Target, DNA-directed RNA polymerase II subunit from unclassified Caudoviricetes: MTEQKRKEIRRLEKLHGVKVGERIRLRIQSTLRDEEVDSDGVHEIRGKVYQVYERFVVIKTSFGTHPSYFWSDFEKWRVV

Starting nanobody, numbered sequentially: EVQLVESGGGLVQAGGSLRLSCVASGITLSIYGQAWYRQPPGNERDWVATIIREDTAYADSVKGRFTVSRDNAKNTLYLQMNSLEPEDTATYYCWDQKYDIWGQGTLVTVSS

Folding the sequences together gives this model.
């Protein structure tokens, strides 16, 4: 059981080019109202790959939150 | 006005079950996900579970015992907690990822 989970984690890591515990940065662009707060629409998330799943990844941020992202979004926003 | 309100906490004996609710108002719970956290007395807030669309993730300490779910028609997030242990004693918070907002918390006390 634990061995099976380790194999699944390694498979997902290889498939998506990540390692659990790896530091990552996401630069997320969103469209917000031009005239008001958050007008630039860009923010950065810094954290570590916390858990990997078939369709999404959980990130542990430096602020202690745990946002989740679908892999397509993660791959789009990831910065080297 | 935007808020998340947790309810369902209380005193329960070890081995018991509780179901927590988190009702959102002023926003619709988004597909970007929601999470449950807990803060044991005198400790930092810890991640418990995540739901994103229909997928879920759990902290190792609660896997197999806790289930997160969402009822979109009621705009409500749930946490079903089974096989409760004294170590599960904490104030439980819900969190919405898109708006980065927290509820005020609901206290769960698990006695031996």
């Amino acid at each position: 059981m634990t061995e099976q989970k380790r194999k699944e984690i390694r498979r997902l890591e290889k498939l998506h080019g990540v390692k659990v515990g790896e530091r990552i940065r996401l630069r997320i662009q969103s469209t917000l109202r031009d005239e008001e707060v958050d007008s630039d629409g860009v923010h950065e998330i810094r954290g570590k790959v916390y858990q990997v799943y078939e369709r999404f990844v959980v990130i542990k941020t430096s602020f202690g939150t745990h946002p989740s992202y679908f892999w397509s979004d993660f791959e789009k926003w990831r910065v080297v | 006005e935007v808020q998340l309100v947790e309810s369902g906490g209380g005193l329960v004996q070890a081995g018991g079950s509780l179901r927590l609710s988190c009702v959102a108002s002023g926003i619709t719970l988004s597909i970007y996900g929601q999470a449950w956290y807990r803060q044991p007395p005198g400790n930092e807030r810890d991640w418990v579970a995540t739901i994103i669309r229909e997928d879920t993730a759990y902290a190792d300490s609660v896997k197999g015992r806790f289930t997160v779910s969402r009822d979109n028609a009621k705009n409500t997030l749930y946490l079903q907690m089974n096989s409760l242990e004294p170590e599960d004693t904490a104030t439980y918070y819900c969190w919405d990822q898109k708006y980065d907002i927290w509820g005020q918390g609901t206290l769960v006390t698990v006695s031996s």

All structures and binding effects here are computational predictions, and none comes from an experiment.

## Variant 1

Problem: Binder Gln97 in CDR3 rests against target Pro67 and Ser68 and hydrogen-bonds to the Ser68 backbone. What does p.Gln97Lys do?

Solution: The variant is predicted to bind far more weakly than the starting design, which remains the parent. No reliable pose emerges. Lysine's longer, charged side chain probably cannot reproduce the neutral amide's backbone bond.

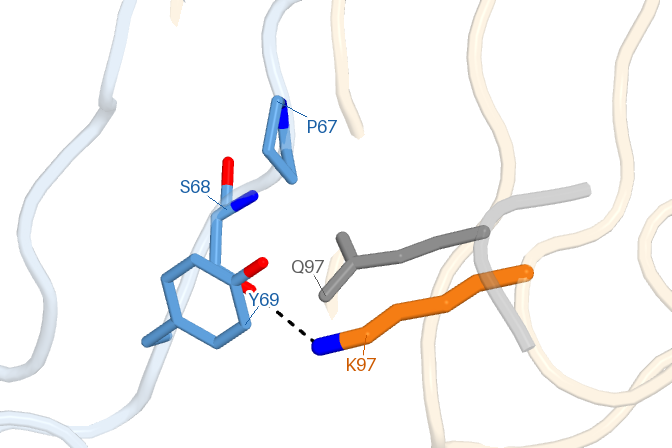
Binder p.Gln97Lys near target Pro67, Ser68 and Tyr69, with the old side chain gray, the new one orange and target residues blue. Only one of the repeated predictions is pictured each time, with dashes for its possible hydrogen bonds; the text counts only contacts that most of the models share.

## Variant 2

Problem: Binder Ile52 in CDR2 nestles among target Phe56, Ser68, Tyr69 and Phe70. How does p.Ile52Leu fare?

Solution: It is predicted to bind much more weakly, and its placement is uncertain. Leucine matches isoleucine in size but branches farther from the backbone, so this aromatic patch seems to select for shape as well as hydrophobicity.

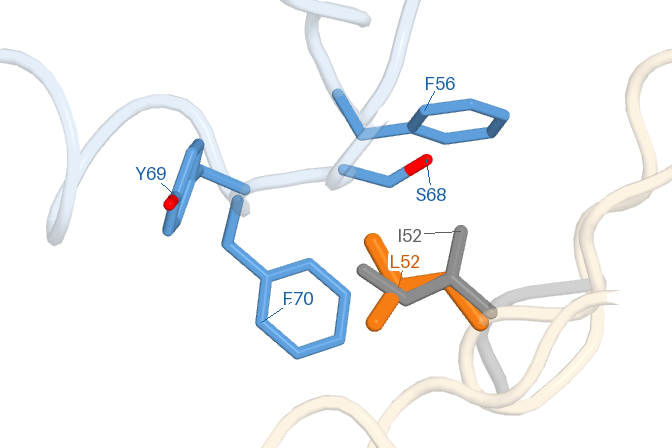
Binder p.Ile52Leu with target Phe56, Ser68, Tyr69 and Phe70.

## Variant 3

Problem: What follows when p.Gln97Phe puts an aromatic ring in CDR3?

Solution: The nanobody is predicted to bind far more weakly, with no dependable pose. A ring could in principle lie against target Pro67, but it cannot replace glutamine's hydrogen bond to the target backbone.

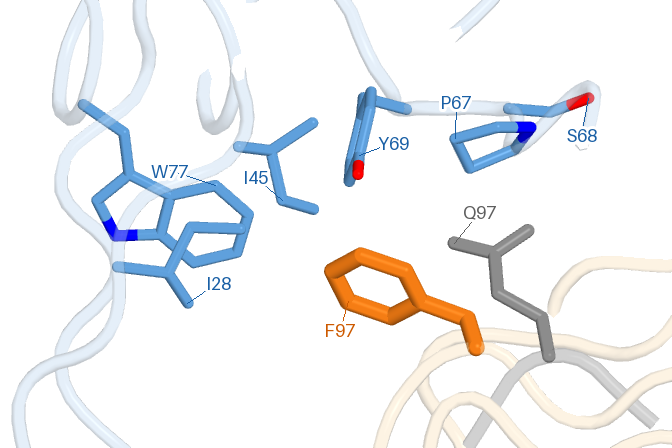
Binder p.Gln97Phe with target residues including Pro67, Ser68 and Tyr69.

## Variant 4

Problem: Neither binder Gln34 in CDR1 nor Lys98 in CDR3 contacts the target consistently. What is the effect of p.Gln34Ala/p.Lys98Tyr?

Solution: This variant is predicted to bind more weakly. Tyr98 reaches target Leu32 and Ala34 still has no regular partner, while binder framework residue Tyr37 loses a hydrogen bond to target His66. That loss may outweigh the new contact, though neither mutation is tested alone.

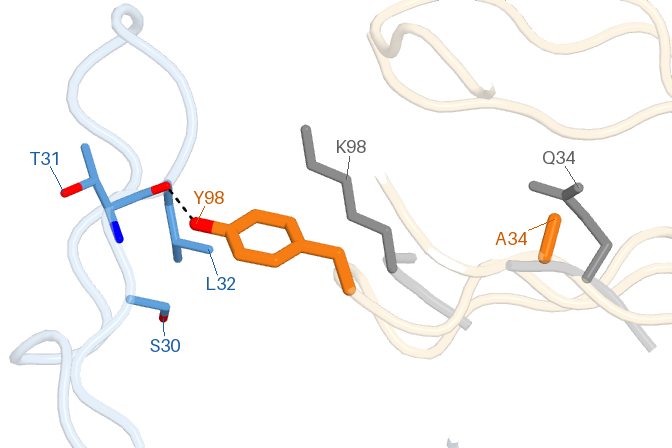
Binder p.Gln34Ala/p.Lys98Tyr with target Ser30, Thr31 and Leu32.

## Variant 5

Problem: Binder Asp55 in CDR2 forms a salt bridge with target Arg55 and touches Phe56, while binder Trp95 in CDR3 covers target Thr65, His66 and Pro67. What does p.Asp55Trp/p.Trp95Asp do?

Solution: The double variant is predicted to bind far more weakly and cannot be placed reliably. Trading Trp95's broad ring for a small carboxylate is a plausible cause, but the added bulk at binder position 55 may contribute.

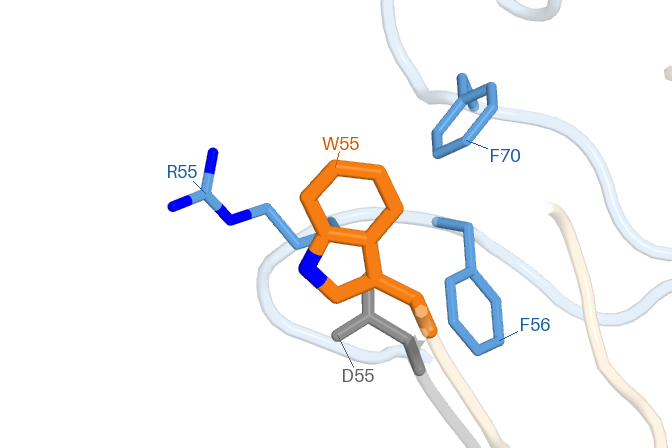
Binder p.Asp55Trp with target Arg55, Phe56 and Phe70.

## Variant 6

Problem: Binder Tyr32 in CDR1 grazes target Ser68, Asp73 and Trp77. How does p.Tyr32Lys compare with the parent?

Solution: It is predicted to bind more weakly. Lys32 gains a salt bridge to target Asp73, but binder Tyr37 loses a hydrogen bond to target His66, and binder Trp95 loses its packing against target Thr65 and His66. The new charge pair apparently does not repay those losses.

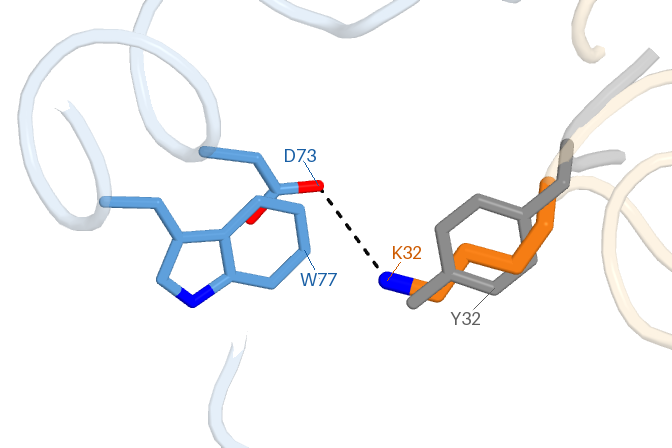
Binder p.Tyr32Lys with target Asp73 and Trp77.

## Variant 7

Problem: In CDR3, p.Gln97Glu exchanges an amide for a similarly shaped carboxylate. What happens?

Solution: The variant is predicted to bind far more weakly, and its pose is unresolved. Charged glutamate cannot donate a hydrogen bond. Together with lysine and phenylalanine, it suggests that the target backbone at Ser68 favors glutamine's neutral amide.

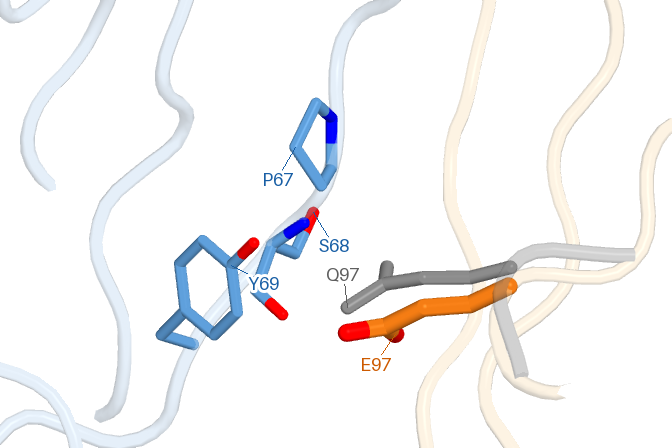
Binder p.Gln97Glu with target Pro67, Ser68 and Tyr69.

## Variant 8

Problem: Binder Arg53 in CDR2 lies against target Phe70. What does p.Arg53Leu change?

Solution: With leucine, the nanobody is predicted to bind more weakly. Leu53 still meets Phe70, so the contacts do not explain the difference. Arginine's reach and flat, cationic tip may suit the ring better.

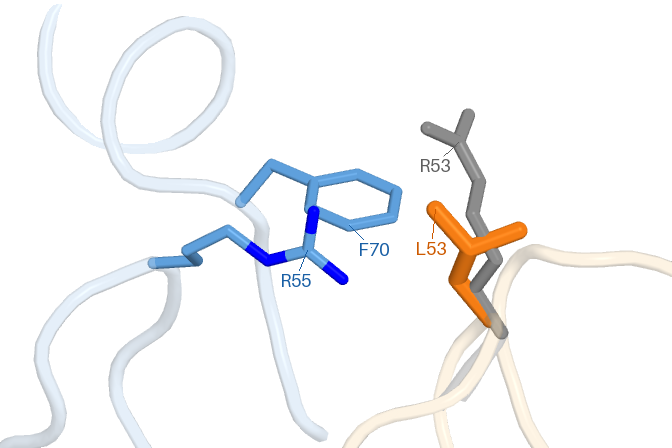
Binder p.Arg53Leu with target Arg55 and Phe70.

## Variant 9

Problem: Binder Thr50 only brushes target His66 and Ser68. What comes of enlarging two CDR2 residues with p.Thr50Ile/p.Asp55Glu?

Solution: The result is predicted to bind much more weakly and has no trustworthy pose. Isoleucine may crowd the interface, or the longer acid may pair poorly with target Arg55. The two effects cannot be separated.

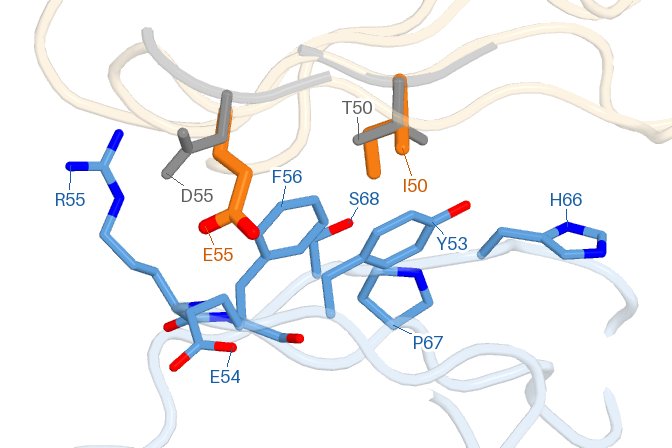
Binder p.Thr50Ile/p.Asp55Glu laid onto the parent's pose, with target residues including Arg55, Phe56, His66 and Ser68.

## Variant 10

Problem: Binder Ala57 sits against target Tyr53 and Phe56. How does p.Thr50Asn/p.Ala57Asn, which adds two amides to CDR2, fare?

Solution: It is predicted to bind far more weakly, without a settled pose. A larger, polar group may fit badly where alanine's methyl meets two rings, although Asn50 could also be responsible.

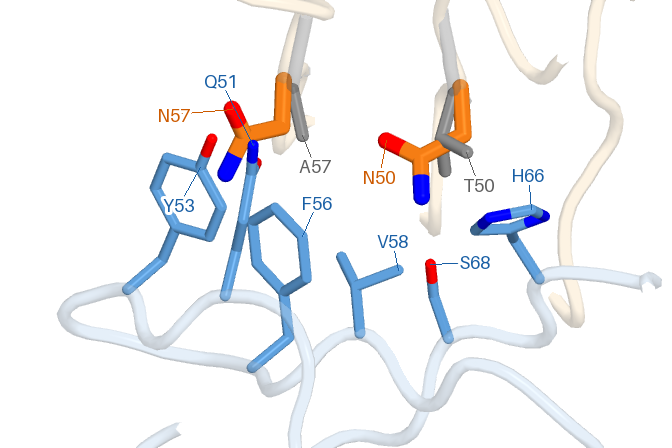
Binder p.Thr50Asn/p.Ala57Asn laid onto the parent's pose, with target residues including Tyr53, Phe56, His66 and Ser68.

## Variant 11

Problem: What does the single CDR2 mutation p.Thr50His do?

Solution: This variant is predicted to bind far more weakly. Its contacts cannot be assigned confidently, but the space beside target His66 and Ser68 may be too tight for a ring. Light contact in the parent need not mean room to grow.

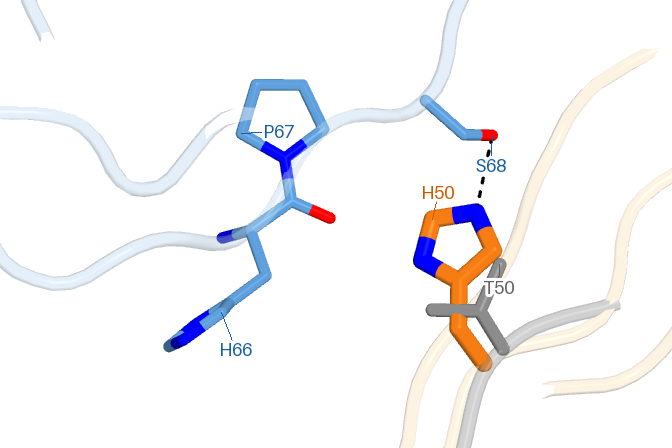
Binder p.Thr50His with target His66, Pro67 and Ser68.

## Variant 12

Problem: Binder Tyr58 in CDR2 skims target Gln51 and Tyr53. What follows from p.Ala57Leu/p.Tyr58His?

Solution: The nanobody is predicted to bind much more weakly, and no convincing complex emerges. Leu57 may be too bulky for alanine's place against target Tyr53 and Phe56, but the share due to His58 is unknown.

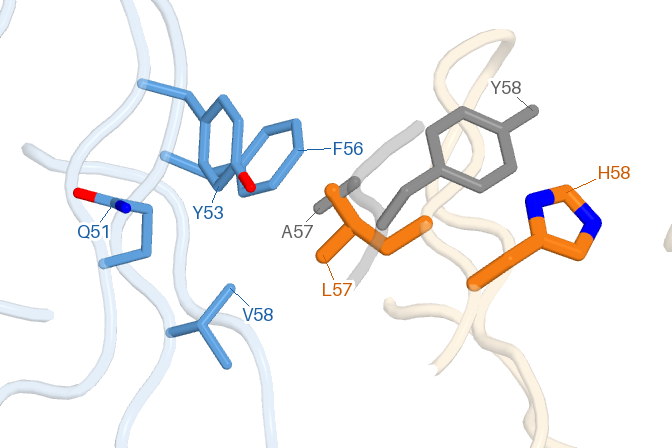
Binder p.Ala57Leu/p.Tyr58His with target Gln51, Tyr53, Phe56 and Val58.

## Variant 13

Problem: In CDR2, p.Ile52Val/p.Asp55Asn shortens one side chain and neutralizes another. What is the outcome?

Solution: The variant is predicted to bind far more weakly, with an uncertain pose. Valine may underfill the patch around target Phe56 and Phe70, and asparagine cannot form a salt bridge with target Arg55. Either could matter.

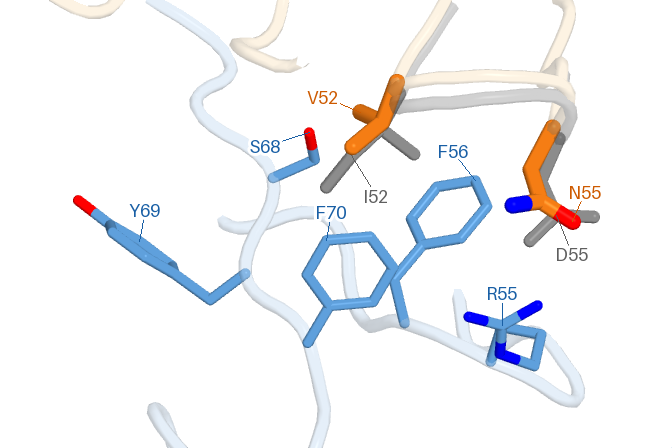
Binder p.Ile52Val/p.Asp55Asn with target residues including Arg55, Phe56 and Phe70.

## Variant 14

Problem: What happens when p.Asp55Tyr replaces the same CDR2 acid with a phenol ring?

Solution: The variant is predicted to bind more tightly and becomes the parent. In place of the salt bridge, Tyr55 hydrogen-bonds to target Arg55 and lies against Arg55, Phe56 and Phe70. Broader packing on this aromatic surface probably more than compensates for the lost charge pair.

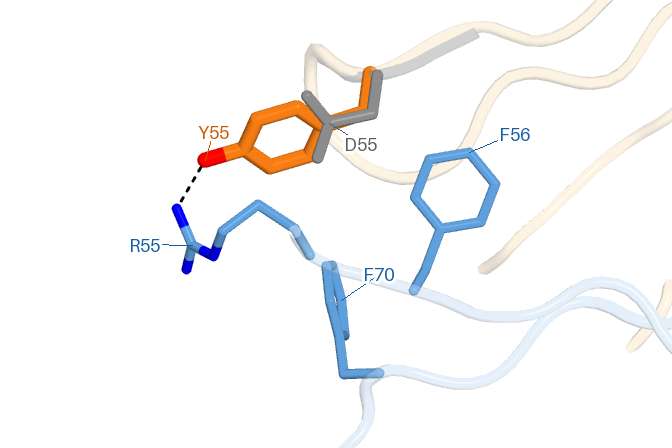
Binder p.Asp55Tyr with target Arg55, Phe56 and Phe70.

## Variant 15

Problem: How does the CDR2 pair p.Tyr55Gln/p.Ala57Ile affect the new parent?

Solution: The resulting design is predicted to bind far more weakly and lacks a reliable pose. Glutamine removes the ring that meets target Arg55, Phe56 and Phe70, while isoleucine adds bulk beside target Tyr53. Both are plausible costs.

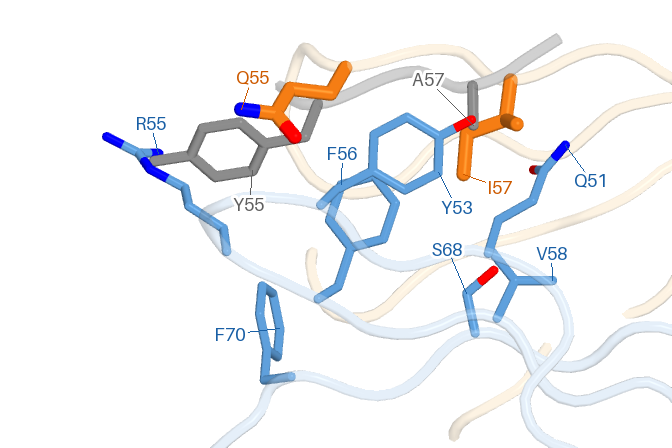
Binder p.Tyr55Gln/p.Ala57Ile with target residues including Tyr53, Arg55, Phe56 and Phe70.

## Variant 16

Problem: What does p.Ile27Leu/p.Ala57Gly do by reshaping a CDR1 side chain and removing a CDR2 methyl group?

Solution: The nanobody is predicted to bind more tightly, so both mutations join Tyr55 in the parent. Binder residue 27 has no consistent target contact before or after. Gly57 touches target Tyr53 and Phe56 more lightly than alanine does, but the backbone of binder Tyr58 gains a hydrogen bond to target Tyr53. Glycine may let that backbone approach, though a contribution from Leu27 cannot be excluded.

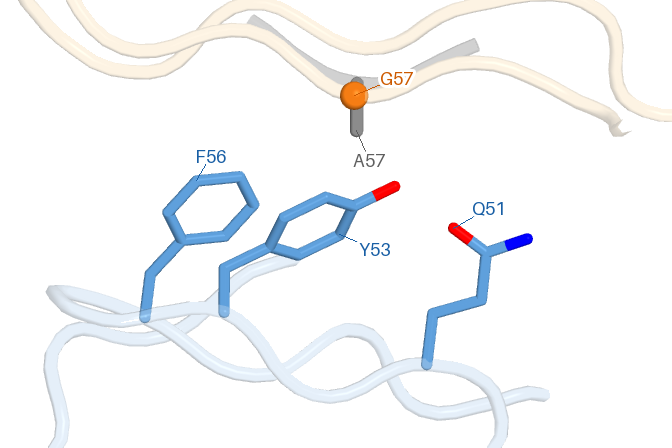
Binder p.Ala57Gly with target Gln51, Tyr53 and Phe56.

## Variant 17

Problem: How does this parent respond to p.Ile52Met/p.Arg53Gln in CDR2?

Solution: The variant is predicted to bind far more weakly. Met52 still meets target Phe56, Ser68, Tyr69 and Phe70, and Gln53 still meets Phe70, so the contacts leave the drop unexplained. A poorer fit against the same partners would agree with the earlier variants at both positions.

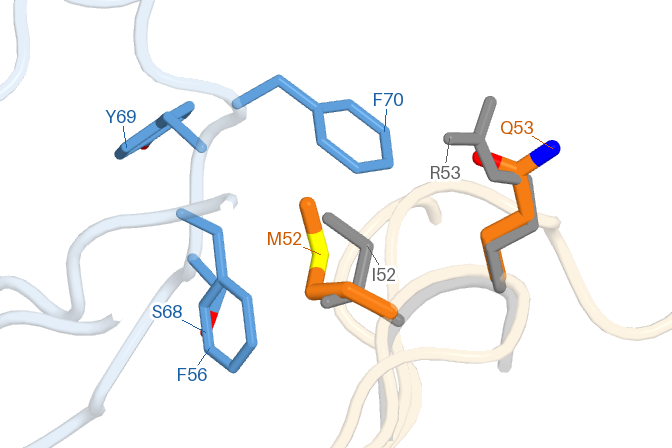
Binder p.Ile52Met/p.Arg53Gln with target Phe56, Ser68, Tyr69 and Phe70.

## Variant 18

Problem: Binder Thr50 in CDR2 now lightly touches target Phe56, His66 and Ser68. What does p.Thr50Leu do?

Solution: The leucine variant is predicted to bind much more weakly. Leu50 presses against target Phe56, Val58 and Ser68, but binder Tyr58 loses its backbone hydrogen bond to target Tyr53. The extra bulk may hold CDR2 away from that partner.

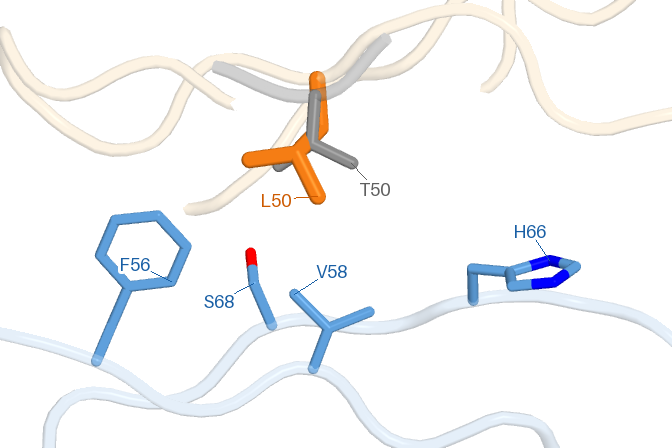
Binder p.Thr50Leu with target Phe56, Val58, His66 and Ser68.

## The final design and the target's preferences

The best design is variant 16, which carries p.Ile27Leu/p.Asp55Tyr/p.Ala57Gly. It is predicted to bind far more tightly than the starting nanobody, with a confidently modelled interface.

Final sequence: EVQLVESGGGLVQAGGSLRLSCVASGLTLSIYGQAWYRQPPGNERDWVATIIREYTGYADSVKGRFTVSRDNAKNTLYLQMNSLEPEDTATYYCWDQKYDIWGQGTLVTVSS

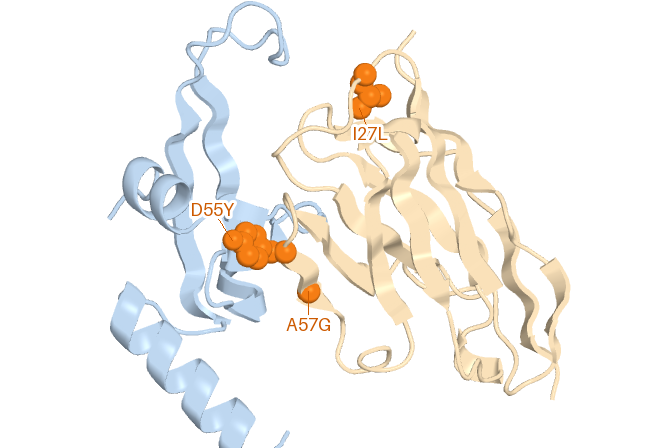
The whole final complex, with the target pale blue, the binder pale orange and side chains that differ from the start as orange spheres.

The predictions favor a binder that covers the target's aromatic patch around Phe56 and Phe70 with CDR2. That means isoleucine's particular shape at binder position 52, arginine at 53 and tyrosine at 55. Tyr55 keeps its packing in the final model but not its hydrogen bond, which suggests that the ring matters most. Small residues are favored nearby: threonine at 50 and glycine at 57, the latter tested only alongside Leu27 and accompanied by a backbone bond from binder Tyr58 to target Tyr53.

Along target Thr65 to Ser68, the favored binder supplies Trp95's broad ring, Gln97's neutral amide and Tyr37's hydrogen bonds to target His66. Binder Trp47 also rests against target Tyr50, Gln51 and His66, and binder Asp60 forms a salt bridge with target Lys5, although no variant probes these framework positions.

The predictions argue against replacing binder Ile52 or Gln97, even conservatively, and against adding bulk at 50 or, on the evidence of paired mutations, at 57. They also disfavor new contacts that come at the expense of the hydrogen bonds to target His66 or Tyr53.